# Mutating a minibinder against an Rha family transcriptional regulator

The target was an Rha family transcriptional regulator from Enterobacterales.

Target sequence: MKHLIKIANGQPVVSSKVVADEFGREHKNLMQNLRSLIDSGHLGELDFKPSSYTDRQNKNQPCYELTERGFLIAMPFIGGDKARDGQVRLVDSFIAYREKAKREAAIQAERDLARVEYRPMTNAIKISKEEPETGIQLQCA

Starting minibinder: MRRWLRFLRRYFRELRRFFPPGDFKEYLPEIYRYWMRQFDDPEEREELRELFRELLRELEEEERRQ

The predicted pose of the binder on its target:
Amino acid sequence: MKHLIKIANGQPVVSSKVVADEFGREHKNLMQNLRSLIDSGHLGELDFKPSSYTDRQNKNQPCYELTERGFLIAMPFIGGDKARDGQVRLVDSFIAYREKAKREAAIQAERDLARVEYRPMTNAIKISKEEPETGIQLQCA
Amino acid sequence: MRRWLRFLRRYFRELRRFFPPGDFKEYLPEIYRYWMRQFDDPEEREELRELFRELLRELEEEERRQ
């Protein structure tokens, strides 16, 4: 899968269904494993969010959305036939997302600075009516 | 293999972002046992031990700065 990470409430998350598929593990067994980690206190309230997906029989099934912190904590406790490959893909997906977000934030900051610098220093007092682009998301993991 | 060790360095760099160094040190024995079980080759196991020694030294230095 090319797009393993999605955005929920402004932050990157990975679905437990995706984790199960990438690790080569049955999703029901992974859900029991995650519930155990939640009950033991390894995963806190900010590490996961209850969610759902639609299965092949068009039925709604429960899952968890794991934040970056939640996934990284859970990772060594989750096994599977493809665990090593899944670990590499998902860790690198979170890293790639963060690096892209940093680049986009830097580009937007340059644009914002250029607008501010010209108003008081180099131009007559003329105010641009253009609204700033809102494409940069400052997301915390 | 060295590629896998480079991955583990990336993983620990990212995971450490979410913990004070003292808290992370309490996780280390459990994490160490997990990763040591994944490698059978004695050379790879020794390289992994060295990685964990380096990680522990870095965490102790970070604690002293705090």

All structures and binding effects here were computed, and would need experiments to confirm them.

## W4D and Y27H

As a variant of the starting design, the W4D and Y27H candidate was a stronger predicted binder. In the binder's first helix, Trp4 had rested against target Arg84, whereas Asp4 formed a salt bridge with it. In the second helix, Tyr27 had grazed target His42, and His27 found no lasting partner. Binder Phe39 lost its packing against Arg84. The new charge pair was the likeliest source of the gain, although neither mutation was tested alone. This candidate became the template, the design on which further mutations were made.

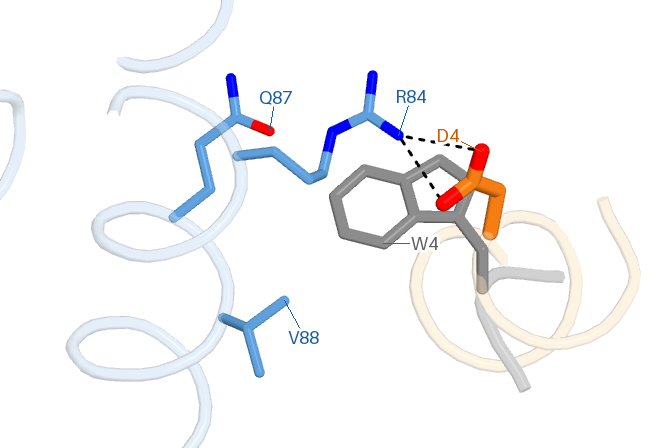
W4D beside target Arg84, Gln87 and Val88, with the old side chain gray, the new one orange and target residues blue. Dashes in these pictures mark polar contacts in a single prediction; the discussion ignores those that don't recur across predictions.

## F7I and F19M

The computed binding outlook for F7I with F19M was strongly negative. In the first helix, Phe7 had lain against target Met75, Gln87, Val88 and Val91, while the binder's loop residue Phe19 had met target Arg69 and Ile73. The candidate could not be placed reliably, and the template was kept. Isoleucine may have been too small to replace the ring on a largely nonpolar patch.

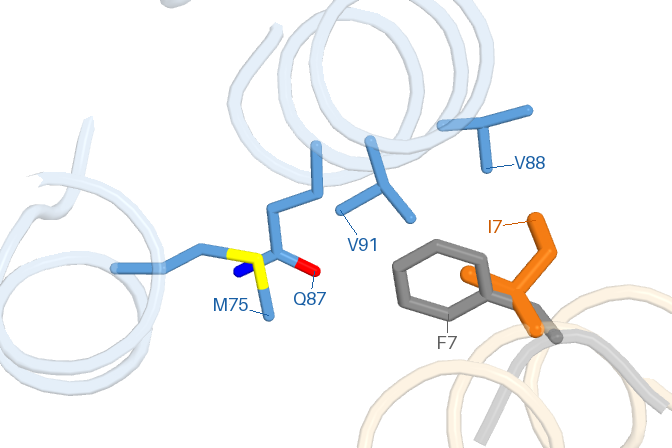
F7I overlaid on the template's pose, near target Met75, Gln87, Val88 and Val91.

## R10Y and Y11I

Introducing R10Y and Y11I brought a steep decline in predicted binding. On the first helix, Arg10 had formed a salt bridge with target Asp92 and leaned on Ile95. Binder Tyr11 had hydrogen-bonded to the backbone of target Leu72 and nestled against Leu72 and Met75. No dependable complex emerged, plausibly because the mutations removed both a complementary charge and a hydrogen-bonding ring.

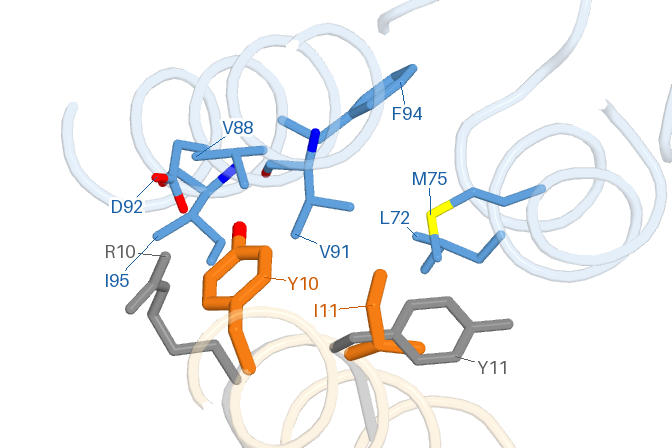
R10Y and Y11I superimposed on the template's pose, with target Leu72, Met75, Asp92 and Ile95.

## Y11F and L15F

Following Y11F and L15F, the binder was expected to hold the target far less tightly. Both first-helix positions had touched target Leu72, but the candidate had no clear binding mode. Phe11 kept the ring without the hydroxyl, suggesting that the bond to the target backbone mattered. Crowding by the larger Phe15 was also possible.

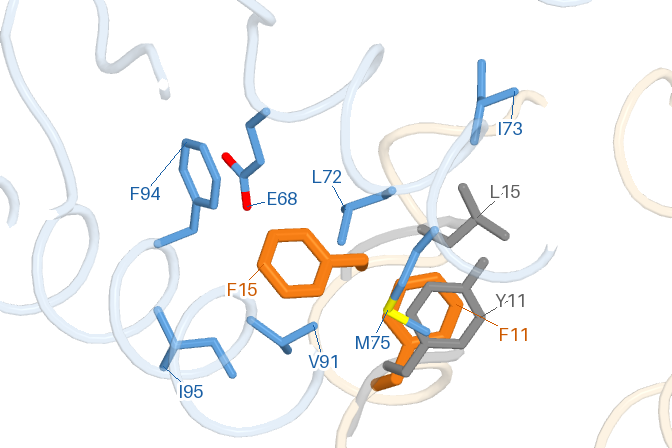
Y11F and L15F laid onto the template's pose, near target Leu72, Ile73 and Met75.

## F19M and E30S

With F19M and E30S, the modelled binder bound the target more strongly. In the loop, Met19 kept the contact with target Ile73 and gave up Arg69. In the second helix, Glu30 had only brushed target His42, whereas the small, neutral Ser30 settled against target Phe77.

Other contacts changed too. Binder His27 reached target Ile73, and binder Ile31 met target Pro76. Binder Tyr34 moved its hydrogen bond from the Pro76 backbone to target Gln87, while binder Trp35 left target Met75 and Pro76. A better-seated second helix may explain the gain, though neither mutation could be credited alone. This candidate became the template, and its tolerance of Met19 pointed to F7I as the earlier liability.

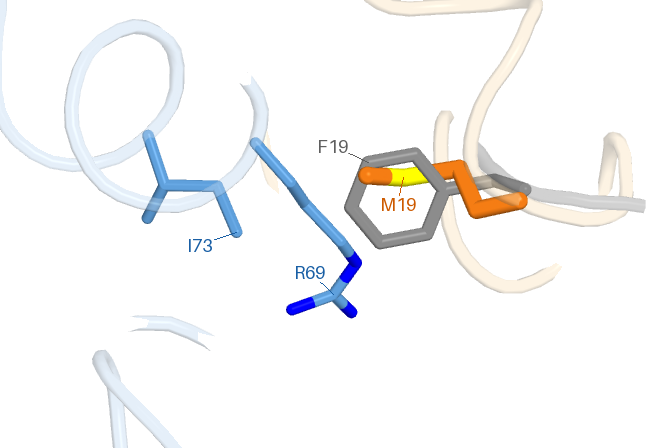
F19M beside target Arg69 and Ile73.

## Y11I and I31V

The Y11I and I31V mutations severely compromised predicted affinity, leaving no trustworthy bound structure. The Ile11 side chain could not reproduce tyrosine's hydrogen bond to target Leu72, and Val31 shortened a second-helix side chain that had rested on target Pro76. Either loss could have contributed.

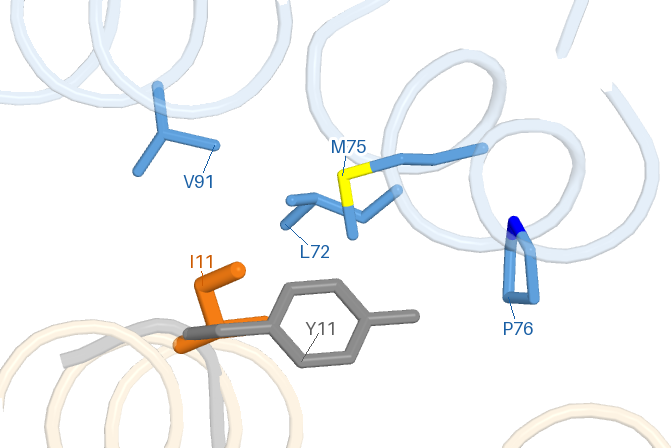
Y11I among target Leu72, Met75, Pro76 and Val91.

## F7I and E43K

As a variant of the template, F7I with E43K was a much weaker predicted binder, and its placement was uncertain. Glu43, in the third helix, had made no persistent target contact. Suspicion therefore fell on removing the Phe7 ring from the patch around target Met75 and Val91, although the charge reversal might have acted indirectly.

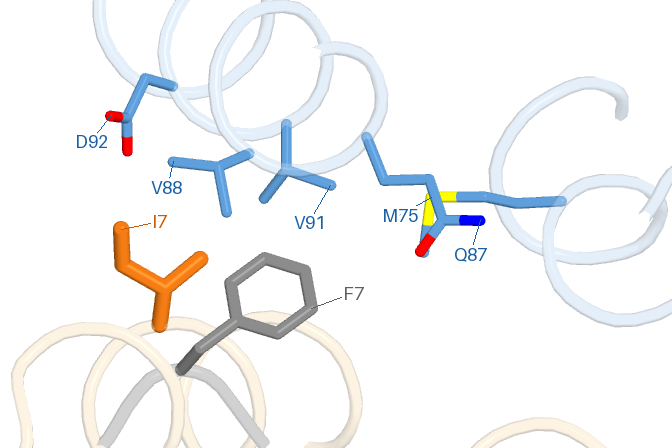
F7I facing target Met75, Gln87, Val88 and Val91.

## D4Y and F7I

The predicted outlook for D4Y with F7I was very unfavorable, and no convincing complex was found. Tyr4 lacked the charge that had paired with target Arg84, and Ile7 again replaced a broad ring with a short branched chain. Poor results with three different partner mutations strengthened the inference that position 7 needed its ring.

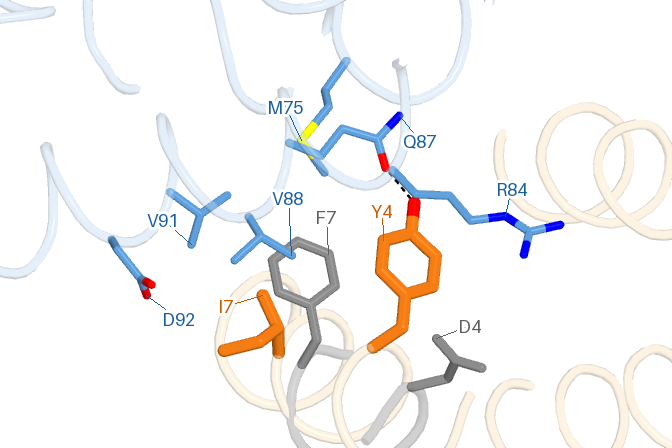
D4Y and F7I with target Met75, Arg84, Val88 and Val91.

## Y11T and L15A

Introducing Y11T and L15A produced a large drop in computed binding, with no well-defined docking arrangement. Both mutations shrank first-helix side chains that had covered target Leu72. Threonine retained a hydroxyl, but probably held it too close to the helix to reach the target backbone.

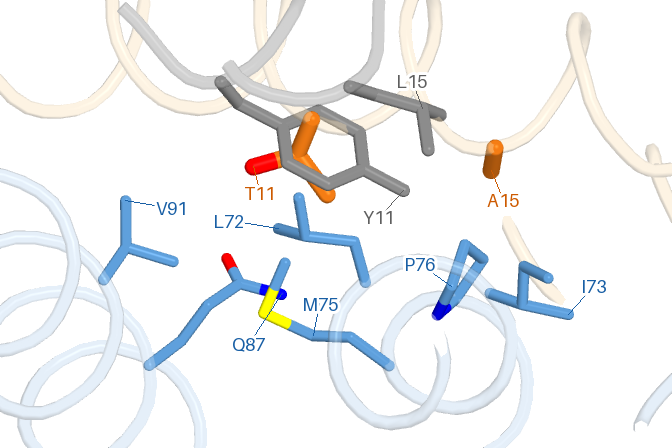
Y11T and L15A near target Leu72, Ile73 and Met75.

## R17K and Y34H

Following R17K and Y34H, the binder was predicted to bind much less tightly. In the first helix, Arg17 had lain against target Arg98 despite their like charges. Lys17 lost that packing and sat near the positive charges of both target Arg98 and Lys102. In the second helix, His34 still touched target Pro76 but lost tyrosine's packing and hydrogen bond with Gln87. Added repulsion and shorter reach were both plausible costs.

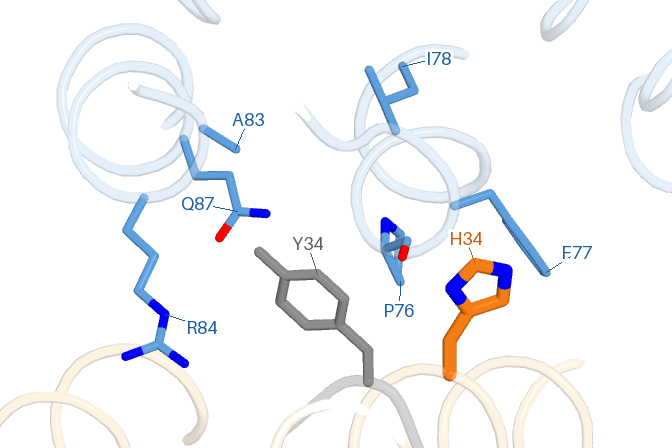
Y34H beside target Pro76, Arg84 and Gln87.

## Y11I and D23E

After Y11I and D23E, the modelled binder bound far more weakly and in a shifted position. Ile11 touched target Met75 and Pro76 but lost its hold on Leu72. In the second helix, Glu23 gained a salt bridge to target Arg69, where Asp23 had lacked a stable partner.

Binder Glu14 and Leu15 picked up target Leu72 and Ile73 respectively. However, binder Phe7 left target Val88 and Val91, binder Arg10 left target Ile95, and binder Arg17 approached target Lys102. The new contacts apparently could not repay the disturbed packing of the first helix.

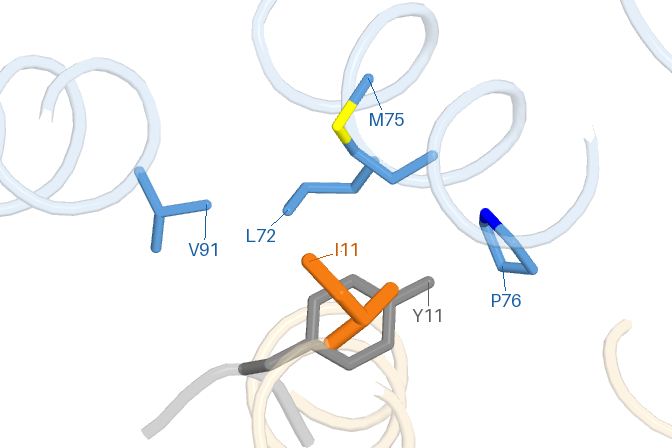
Y11I with target Leu72, Met75, Pro76 and Val91.

## Y11I and Q38K

The Y11I and Q38K mutations sharply reduced expected affinity, and the bound geometry was unresolved. Gln38, in the second helix, had only skimmed target Arg84. A lysine there might have been repelled, but the recurring loss of binder Tyr11 was the simpler explanation.

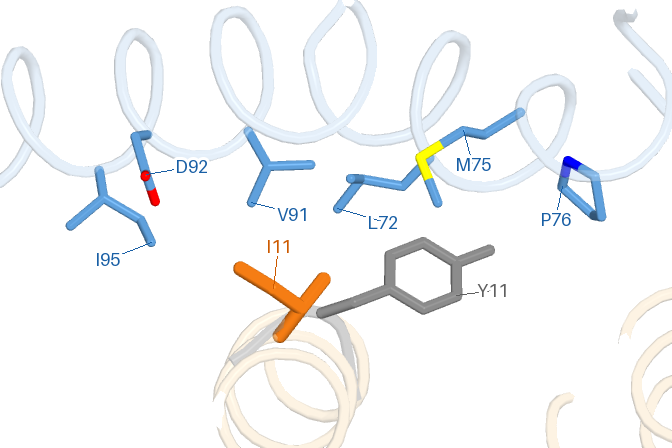
Y11I overlaid on the template's pose, near target Leu72, Met75 and Val91.

## F18E and F39Y

The F18E and F39Y variant was a far weaker predicted binder, with no reliable placement. Late in the first helix, Phe18 had covered target Glu68, Arg69 and Leu72, whereas the binder's loop residue Phe39 had scarcely reached target Arg84. Glu18 seemed the likelier culprit, since it removed a nonpolar surface and would bring negative charge near target Glu68.

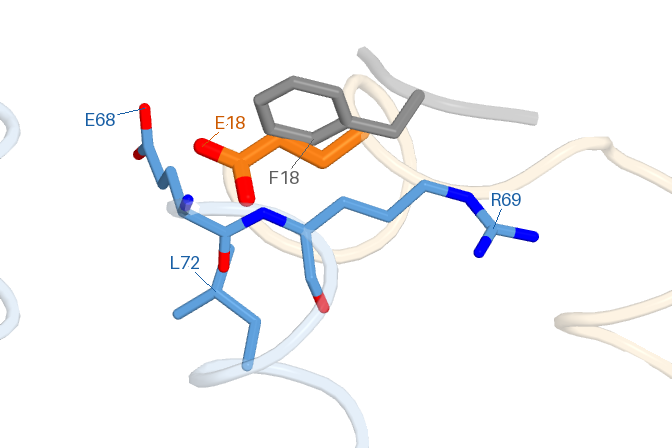
F18E superimposed on the template's pose, beside target Glu68, Arg69 and Leu72.

## Y11A and F18M

For Y11A with F18M, the computed outlook was much poorer than for the template, and no credible complex emerged. Both first-helix rings had bordered target Leu72. Alanine presumably left a gap, which made it impossible to judge whether flexible methionine could stand in for Phe18.

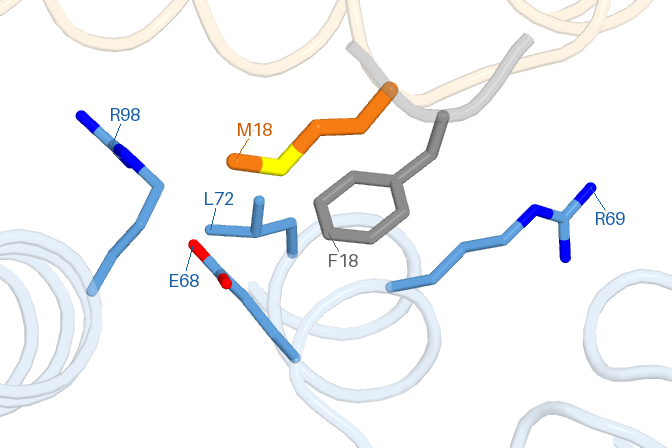
F18M laid onto the template's pose, with target Glu68, Arg69, Leu72 and Arg98.

## R10M and Y34H

Introducing R10M and Y34H led to a major decline in predicted binding. Binder Met10 lay against target Val91 and Ile95 but could not keep the salt bridge to Asp92. Binder His34 touched target Pro76 and hydrogen-bonded to its backbone, again losing Gln87. The replacement contacts appeared to be worth less than the originals, though the two mutations' effects could not be separated.

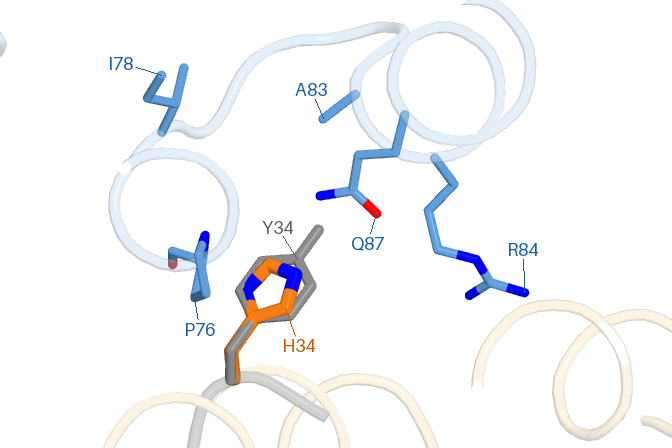
Y34H near target Pro76, Ile78 and Gln87.

## Y11R and R17W

Following Y11R and R17W, the binder was expected to grip the target much less tightly, and its orientation was undetermined. Arg11 would put a charge against the nonpolar target residues Leu72 and Met75. Trp17 removed a like charge near target Arg98, but any benefit was apparently outweighed by its bulk or by the loss of Tyr11.

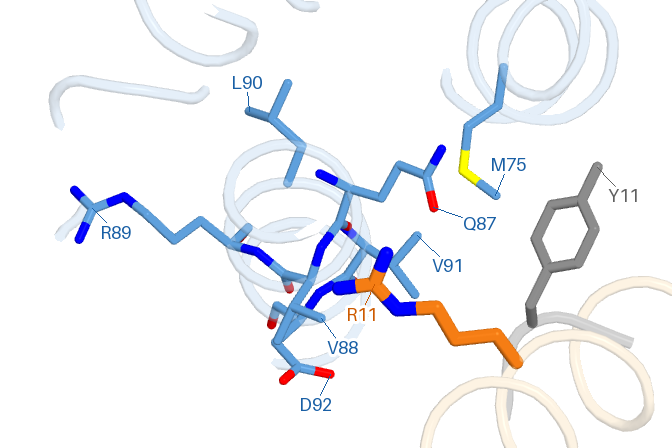
Y11R overlaid on the template's pose, near target Met75, Gln87 and Val91.

## L15S and R17D

With L15S and R17D, the binder was computed to bind far more weakly and had no dependable bound structure. Asp17 could in principle have attracted target Arg98, but it gave up the long side chain that had rested there. Small, polar Ser15 probably uncovered target Leu72. The template was again retained.

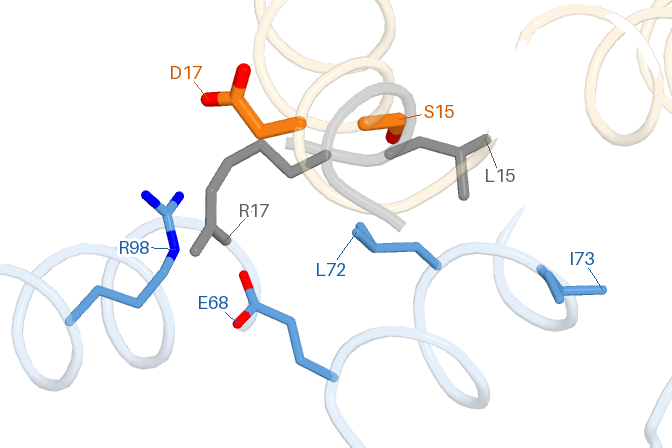
L15S and R17D with target Glu68, Leu72, Ile73 and Arg98.

## The design with W4D, F19M, Y27H and E30S

The best design carried W4D, F19M, Y27H and E30S. It was predicted to bind far better than the starting minibinder, with a confidently modelled interface.

Final sequence: MRRDLRFLRRYFRELRRFMPPGDFKEHLPSIYRYWMRQFDDPEEREELRELFRELLRELEEEERRQ

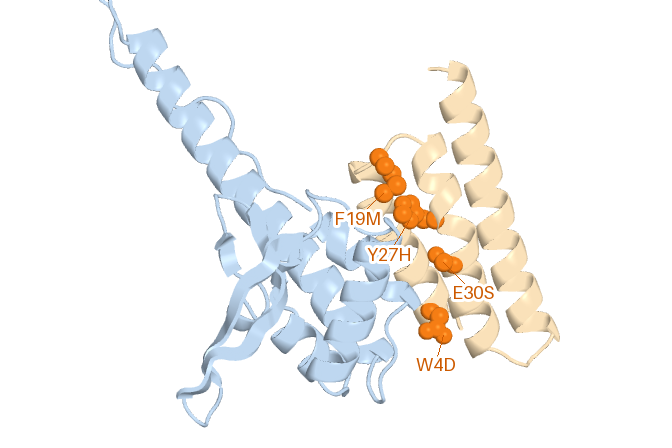
The final complex, with the target pale blue, the binder pale orange and the mutated side chains as orange spheres.

The predictions favored a first helix that laid Phe7, Tyr11, Leu15 and Phe18 across the nonpolar surface around target Leu72, Met75, Val88 and Val91. The evidence was strongest for a ring at position 7 and a hydrogen-bonding tyrosine at 11, although mutations always came in pairs. Around this core, binder Asp4, Arg10 and Glu14 paired with target Arg84, Asp92 and Arg98 respectively.

Beyond that helix, the favored arrangement put binder Met19 and His27 on target Ile73, a small Ser30 on target Phe77 and a nonpolar Ile31 on target Pro76, with binder Tyr34 long enough to bond to target Gln87. The predictions disfavored candidates that shrank the core side chains or made them polar, removed the charge at position 10, or put histidine at 34, even when they gained new contacts in exchange.